Reading a Binder Against a Greasy Strand and Its Neighbouring Helix

Some protein surfaces are hard to bind because they ask for two things at once. The site here has a strand rich in aromatic and other greasy side chains, so a partner must cover oily surface while also satisfying the polar backbone groups along that strand. Beside it lies a helix that mixes greasy residues with a positively charged lysine, and loops nearby carry more charge. A binder that is only oily leaves polar groups unsatisfied, and one that is only polar wastes the greasy surface.

The target is ADP-ribosyl cyclase/cyclic ADP-ribose hydrolase from Pentapetalae, a large group of flowering plants. Every structure and every effect on binding described here is calculated, not measured.

Target sequence: MAVTNTSPSWKFHVFLSFRGVETRNKFTDHLYAAFIRTGLTVFKDDTELQRGQLIAPELLNSIEQSLSSVVILSPDYASSRWCLDELLTILRSRIDFGRFVFPVFYDVDPTDVRHQRGSFAEAFVKHGERFGDDSEKVRMWREALSQVADLSGWSSKARERSI

Starting binder sequence: MRIYAFMYGPDGRYFRLEVESDDPEEALEIAVELLLLAVVGLAEEGEEDPEAARRAAEQVARFARELREERRRRRR

The predicted pose of the binder on its target:
Amino acid sequence: MAVTNTSPSWKFHVFLSFRGVETRNKFTDHLYAAFIRTGLTVFKDDTELQRGQLIAPELLNSIEQSLSSVVILSPDYASSRWCLDELLTILRSRIDFGRFVFPVFYDVDPTDVRHQRGSFAEAFVKHGERFGDDSEKVRMWREALSQVADLSGWSSKARERSI
Amino acid sequence: MRIYAFMYGPDGRYFRLEVESDDPEEALEIAVELLLLAVVGLAEEGEEDPEAARRAAEQVARFARELREERRRRRR
């Protein structure tokens, strides 16, 4: 057996992380349909349904059991603490299990994600009020957003004008 | 509309997609196609059955072709 297969086995090709609210998800719906039509196995998480409870262990296991995660960073993504908790697991899974992460910046500037500005700043005002501005949870969420934005590796400011 | 997508793999592989267009439907369709190609490529590497990987790649190519044809019809 090849030594290159040091990563744990996986069940899904894609874990799809997104904020599942309204017409803003036209991109997500099209992407999901395209994945399914081509025969990929996709775990589609709608975190709006996680209201009032901890993220189920099966959901977190599904992230670890996915070859890749596609994270749709829309303006409202960070308003959901459940999306942010998923992101923490996704980034950990990249490190611990060698999974691939595709951050998709949908109508947001990666620098606003990296520094929690704009709509991301607004989300963290609410999280600070609810969980404490200096709480470990809020710090972990901010760090996760900075890390996922840093996956770009090539500053978007130099590339923003390329079409 | 502006869509960016990136992937920097633990194995050093890199994927970059930047789409900016005054036509939001065009931007969306291009971004979906390119993300699909990238993800299917990773899935093909993980498949131990070469025929299954070949079939998946052919399905992606067919999907991309159909999407472009449908888009051309709407523009005409």

The binder is a 76-residue miniprotein. In the starting model its first strand pairs with the target strand through backbone hydrogen bonds: binder Arg2 with target Asp107, Tyr4 with Phe105, and Phe6 with Pro103. Its first helix lies against the target helix that contains Lys26, Phe27, Leu31 and Phe35. Each step below alters the best design so far, the incumbent, and is compared with it.

Q: Is binding to the target preserved, improved, or reduced following V19I, on the binder's second strand?
A: Reduced, by prediction. Val19 has no steady contact with the target in the incumbent, and the isoleucine variant is not placed reliably enough to show any new ones. The contacts therefore don't explain the loss. Val19 stays.

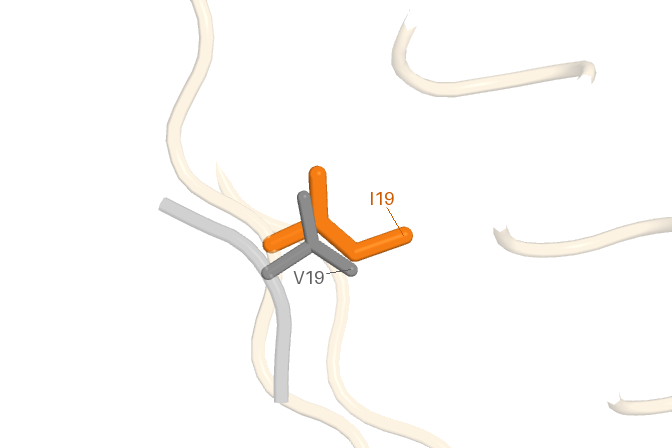
Close-up of V19I, with the old side chain in gray and the new one in orange; target residues would be blue, but none is close enough to be drawn. Only one of the repeated predictions is pictured each time, with dashes for its possible hydrogen bonds; the text goes by what most predictions agree on, which may be fewer bonds.

Q: I wonder if you could help me understand the effect of R16Q, on strand 2, together with V32A, on helix 1, on how well the binder recognises the target.
A: Predicted recognition suffers. Arg16 only grazes target Trp154, whereas Val32 sits against Phe27, His30 and Leu31. Alanine offers less greasy surface there, which may contribute, but the two substitutions come as a pair and their effects can't be separated. Neither is kept.

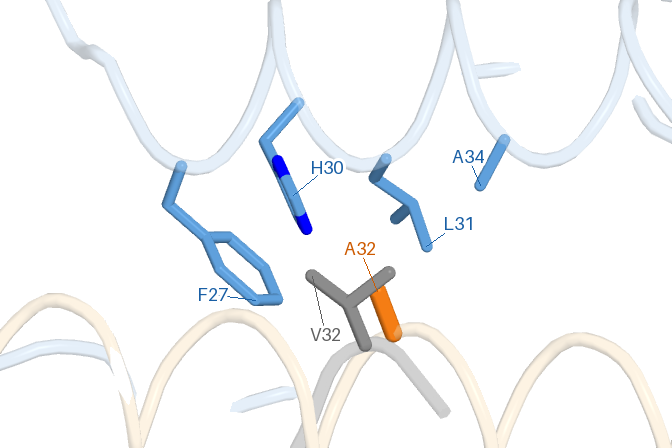
Close-up of V32A, with target residues Phe27, His30, Leu31 and Ala34.

Q: Does combining M7G and G9A, both on strand 1, leave binding unchanged?
A: No, predicted binding goes down. Met7 covers target Phe100, Val101 and Phe102, while Gly9 lightly meets Arg94 and Phe100. Glycine has no side chain to cover those aromatic rings, a likely part of the loss, though the change at position 9 may matter too. The incumbent stands.

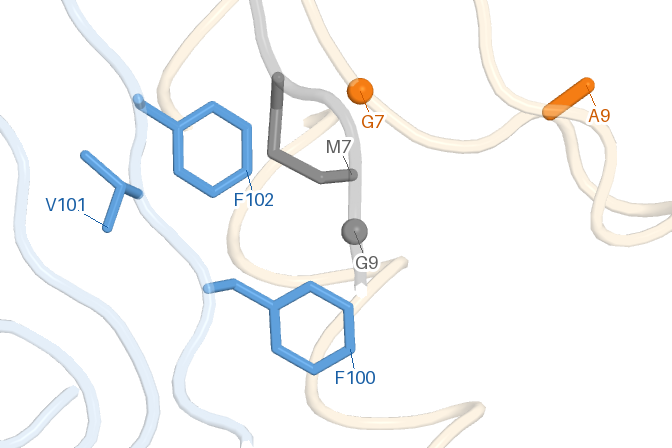
Close-up of M7G and G9A, the variant laid onto the earlier design's pose, with target residues Phe100, Val101 and Phe102.

Q: Is binding preserved, improved, or reduced following E18Q, on strand 2, with A31S, on helix 1?
A: Reduced, the model predicts. Glu18 makes no lasting contact with the target in the incumbent, and Ala31 touches Phe27 only in passing. Such thin contacts don't account for the result, and the variant's own position is uncertain. Both original residues remain.

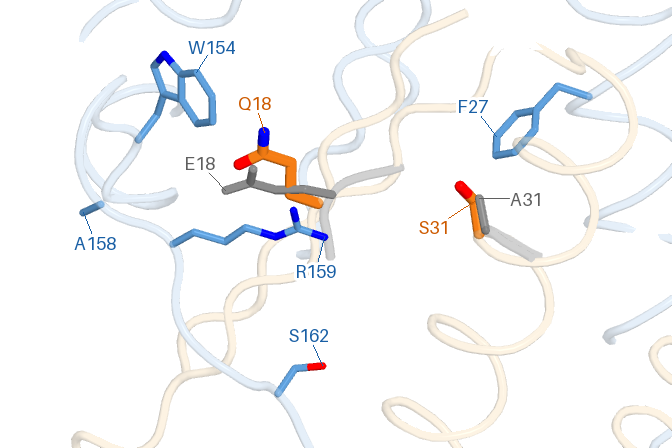
Close-up of E18Q and A31S, with target residues Phe27, Trp154, Ala158, Arg159 and Ser162.

Q: I wonder if you could help me understand what L36A, in the middle of helix 1, does to recognition of the target.
A: Predicted recognition suffers. Leu36 lies against target Ala34, Phe35 and Thr38. The probable reason is size: alanine is too short to fill the same greasy space. Leu36 is retained.

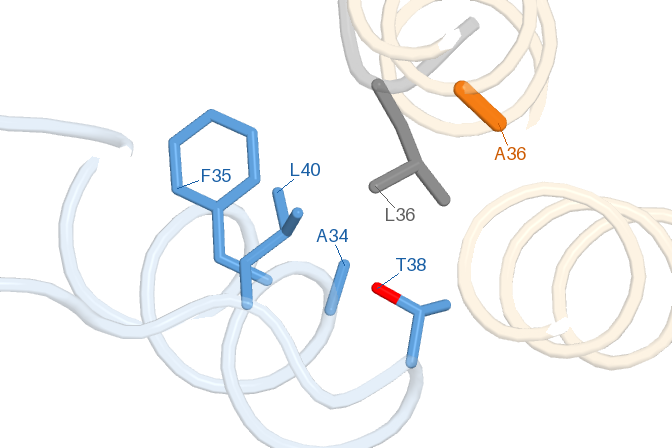
Close-up of L36A, the variant laid onto the earlier design's pose, with target residues Ala34, Phe35, Thr38 and Leu40.

Q: Does R16D, which reverses the charge at that strand 2 position, leave binding unchanged?
A: No, binding is predicted to go down. Arg16 has only its slight touch on Trp154 to lose, and the aspartate variant has no dependable pose to compare. The contacts give no clear cause. Arg16 stays in the incumbent.

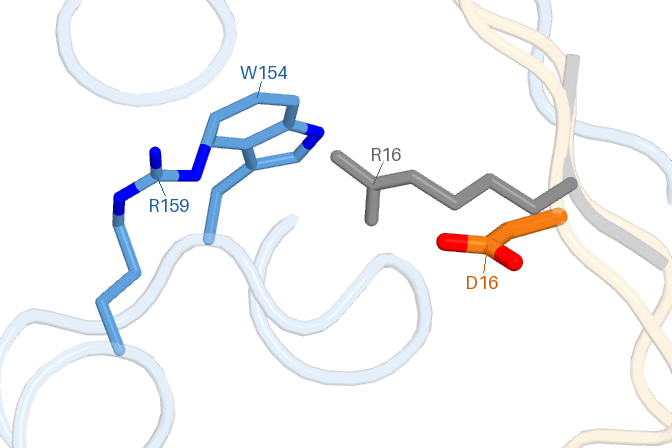
Close-up of R16D, with target residues Trp154 and Arg159.

Q: Is binding preserved, improved, or reduced following E47F, in the loop after helix 1?
A: Reduced, according to the prediction. Glu47 makes only slight contact with target His13. A large aromatic ring might have been expected to find greasy company nearby, but the model doesn't settle on a trustworthy arrangement, so the reason stays open. Glu47 is kept.

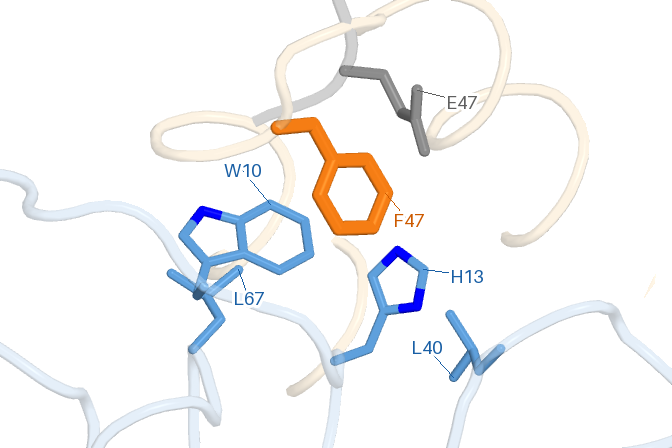
Close-up of E47F, with target residues Trp10, His13, Leu40 and Leu67.

Q: I wonder if you could help me understand how E18M, on strand 2, and A43G, near the end of helix 1, together affect recognition.
A: Predicted recognition suffers. Glu18 has no steady partner on the target, while Ala43 rests against His13. Glycine removes that small contact and tends to loosen helices, so A43G may be involved, but the pair doesn't show which substitution matters. Both are dropped.

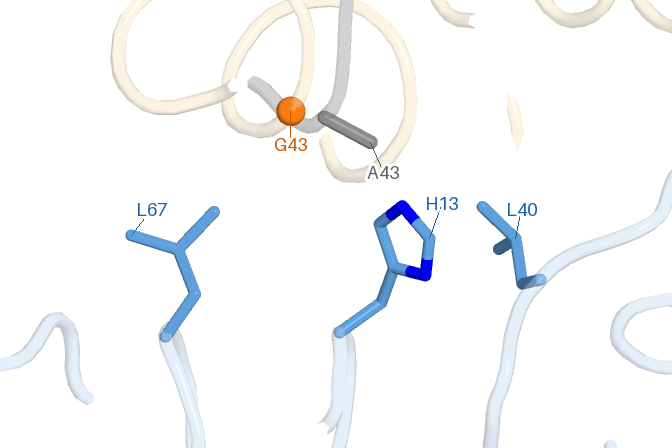
Close-up of A43G, with target residues His13, Leu40 and Leu67.

Q: Does L28E, on the face of helix 1 that meets the target, leave binding unchanged?
A: No, predicted binding goes up. Leu28 packs against Lys26, Phe27 and His30. Glu28 keeps Phe27, reaches Tyr106 and forms a hydrogen bond with it. A plausible reason is that this spot has polar partners that leucine can't use. Nearby, binder Met1 gains Asp107 and Ala31 gains Phe27, while Ile3 gives up Phe27. L28E is carried forward, and the design that holds it is the new incumbent.

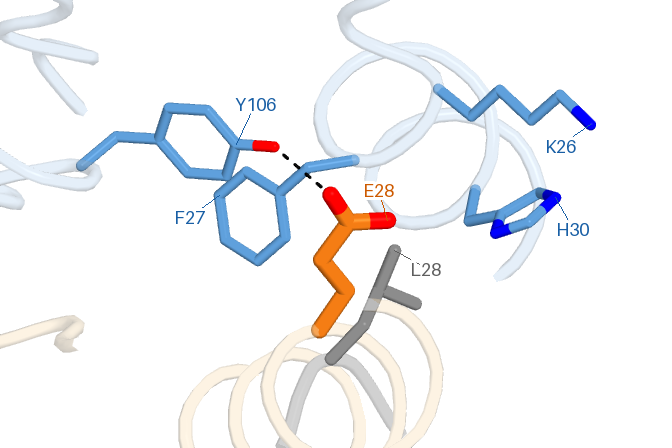
Close-up of L28E, with target residues Lys26, Phe27, His30 and Tyr106.

Q: Is binding preserved, improved, or reduced following A5R, in the middle of strand 1?
A: Reduced, and by a large margin in the prediction. Ala5 sits against Val104; Arg5 finds no steady partner. The modelled binder shifts, and Met1 loses Tyr106 and Asp107 while Arg2 loses its backbone pairing with Asp107. Probably a long, charged side chain doesn't fit where a small one met greasy valine. New contacts from Ala38 and Val39 don't make up for it. Ala5 stays.

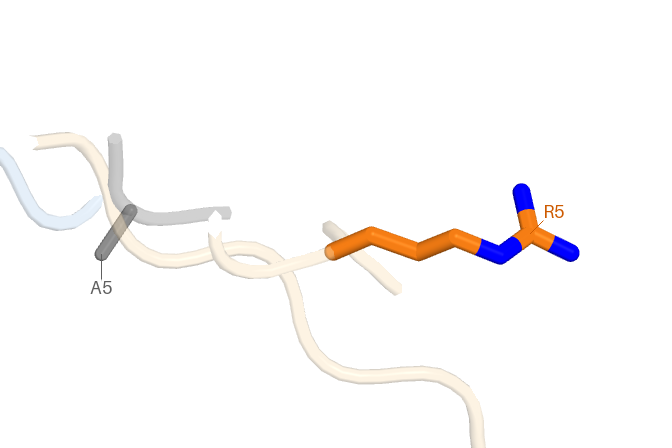
Close-up of A5R, the old binder laid onto the new pose; no target residue is close enough to be drawn.

Q: I wonder if you could help me understand the effect of Y8L, towards the end of strand 1, on recognition.
A: Predicted recognition looks essentially the same. The backbone of residue 8 keeps its hydrogen bond to Arg94 and adds a pairing with Val101, while Leu8 covers Val101, Pro103 and Leu151. Asp11 loses Phe100. Much of this position's role may lie in its backbone, which would let two quite different side chains serve. With no gain, Tyr8 remains in the incumbent.

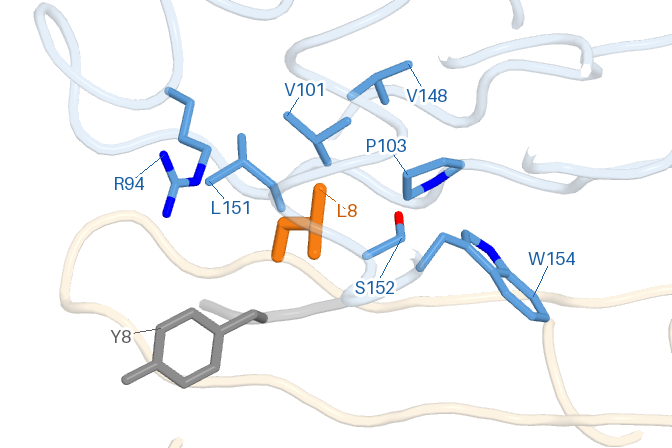
Close-up of Y8L, with target residues Arg94, Val101, Pro103, Val148, Leu151, Ser152 and Trp154.

Q: Does I3W, near the start of strand 1, leave binding unchanged?
A: No, predicted binding goes down sharply. Ile3 packs against Tyr106. Tryptophan is also greasy, so its much greater bulk is the likelier problem, although the variant's placement is too unsure to show a clash. Ile3 is kept.

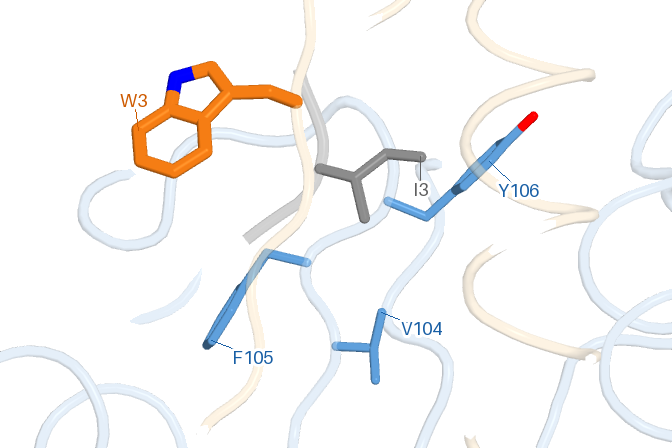
Close-up of I3W, the variant laid onto the earlier design's pose, with target residues Val104, Phe105 and Tyr106.

Q: Is binding preserved, improved, or reduced following L35A, on helix 1?
A: Reduced, with a large predicted loss. Leu35 touches both sides of the site, Leu31 on the target helix and Val104 on the target strand. Alanine presumably leaves that junction underfilled. Leu35 stays.

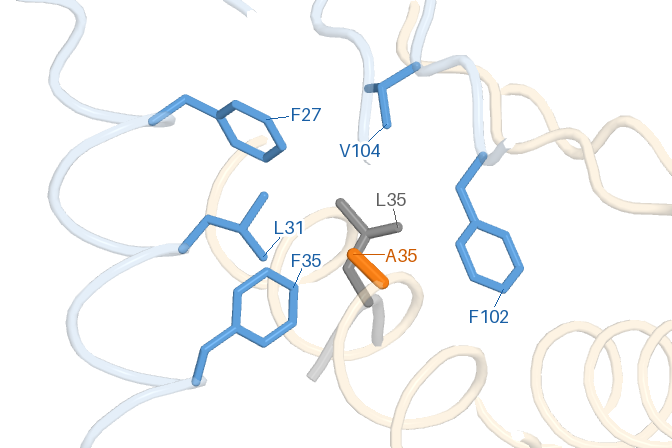
Close-up of L35A, with target residues Phe27, Leu31, Phe35, Phe102 and Val104.

Q: I wonder if you could help me understand what M7A, on strand 1, and A38D, on helix 1, do together to recognition.
A: Predicted recognition suffers badly. Met7 covers Phe100 and Phe102, but Ala7 keeps only Phe102. Residue 38 grazes Phe102 before and after. Tyr8 loses its backbone hydrogen bond to Arg94, and Phe15 loses Phe102. Less greasy cover and a new negative charge beside an aromatic ring could both hurt, and this pair can't rank them. Neither is adopted.

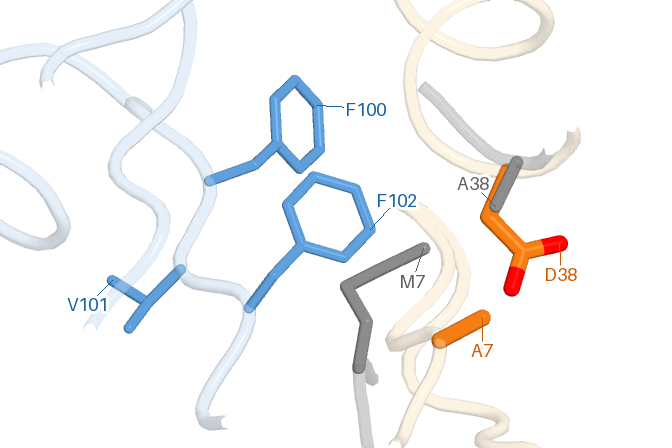
Close-up of M7A and A38D, with target residues Phe100, Val101 and Phe102.

Q: Does R13L, at the start of strand 2, leave binding unchanged?
A: No, predicted binding goes up by a large margin. In the incumbent, Arg13 has no steady contact; Leu13 meets Trp154 and Ala158, a greasy match that may help. The whole pose also shifts: Tyr8 pairs with Val101 through its backbone and packs against Pro103, as does Phe6, while contacts from Ala5 to Val104 and from Phe6 to Ser152 disappear, as does Tyr8's bond to Arg94. R13L joins L28E in the new incumbent.

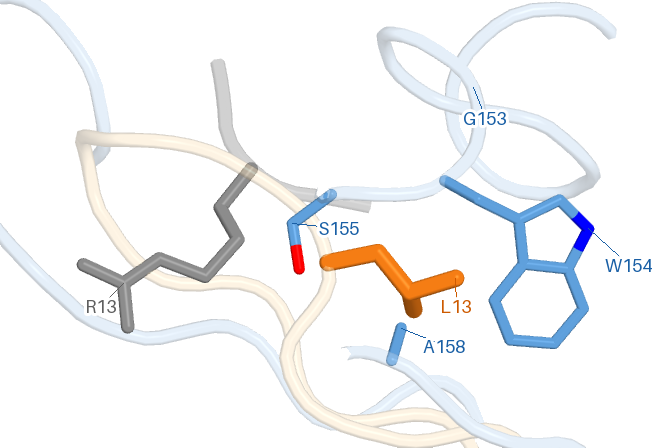
Close-up of R13L, the old binder laid onto the new pose, with target residues Gly153, Trp154, Ser155 and Ala158.

Q: Is binding preserved, improved, or reduced following R71H, on helix 2?
A: Preserved, as far as the prediction can tell. The Arg71 side chain hydrogen-bonds to the backbone of Ile163 and packs against that residue. His71 does neither, and Ala64 loses Ile163 as well. This contact seems to add little to predicted binding. Arg71 stays, since the substitution brings no gain.

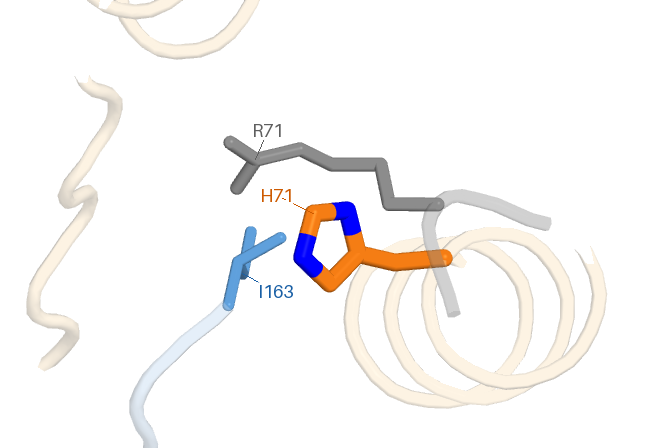
Close-up of R71H, with target residue Ile163.

Q: I wonder if you could help me understand the joint effect of F15Y, on strand 2, and V40K, on helix 1, on recognition.
A: Predicted recognition improves. Phe15 packs on Phe102, whereas Tyr15 lightly touches Phe102, Ala158 and Glu160. Val40 packs on Leu40, and Lys40 only brushes Thr38 and Leu40. Elsewhere, Leu34 gains Ile163 and Val39 gains Val14, while Glu20 loses a backbone pairing with Ile163. More polar side chains may suit these edges, but the credit can't be divided. Both are carried forward.

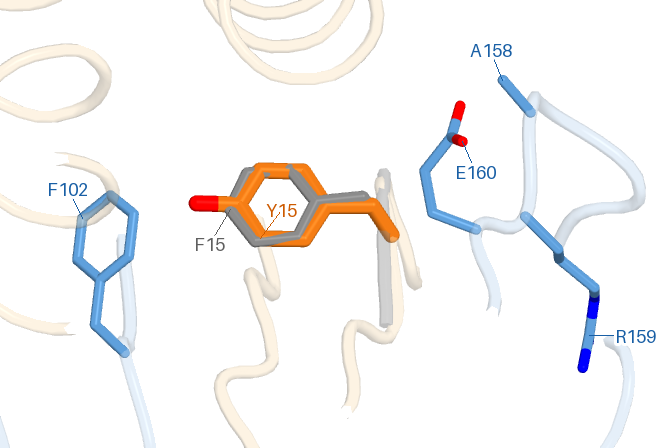
Close-up of F15Y, with target residues Phe102, Ala158, Arg159 and Glu160.

The overall best is this last incumbent, which carries L28E, R13L, F15Y and V40K and is predicted to bind far better than the starting design.

Final binder sequence: MRIYAFMYGPDGLYYRLEVESDDPEEAEEIAVELLLLAVKGLAEEGEEDPEAARRAAEQVARFARELREERRRRRR

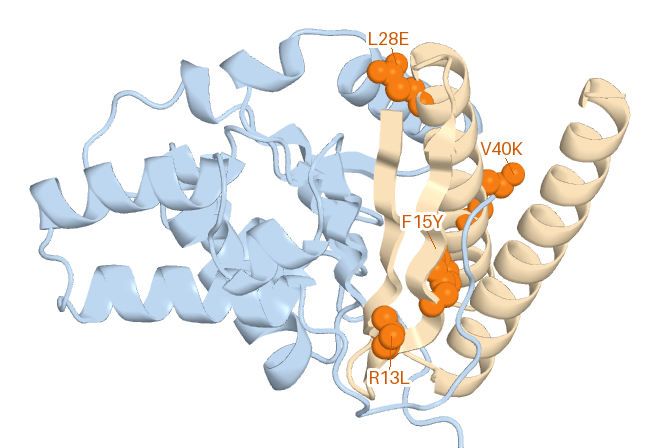
The whole final complex, with the target in pale blue, the binder in pale orange, and the side chains that differ from the start as orange spheres.

What does this target want from a binder? The predictions favor a first strand that pairs along the target strand, with the backbones of Arg2, Tyr4, Phe6 and Tyr8 meeting Asp107, Phe105, Pro103 and Val101. Its side chains need to fit closely: isoleucine rather than tryptophan at 3, and small alanine rather than arginine at 5. Methionine at 7 looks valuable against Phe100 and Phe102, though both trials that shortened it changed another residue too. Position 8 tolerates either tyrosine or leucine.

On helix 1, the predictions favor full-sized leucines at 35 and 36, facing Leu31, Phe35 and the strand. Valine at 32 probably helps, but it was tested only in company. Glutamate suits position 28, where it can bond with Tyr106 beside Phe27. Leucine is strongly favored over arginine at 13, but its contacts with Trp154 and Ala158 are not steady in the final model, so the reason remains tentative. Tyrosine at 15 and lysine at 40 are supported only as a pair.

The things to avoid are trimming the greasy side chains at the centre, forcing bulk or charge into the tight strand, and judging a position by its contacts alone. Val19 and Arg16 show little contact, yet every change tried there comes with a predicted loss, while Arg71 has a clear hydrogen bond that the prediction can spare.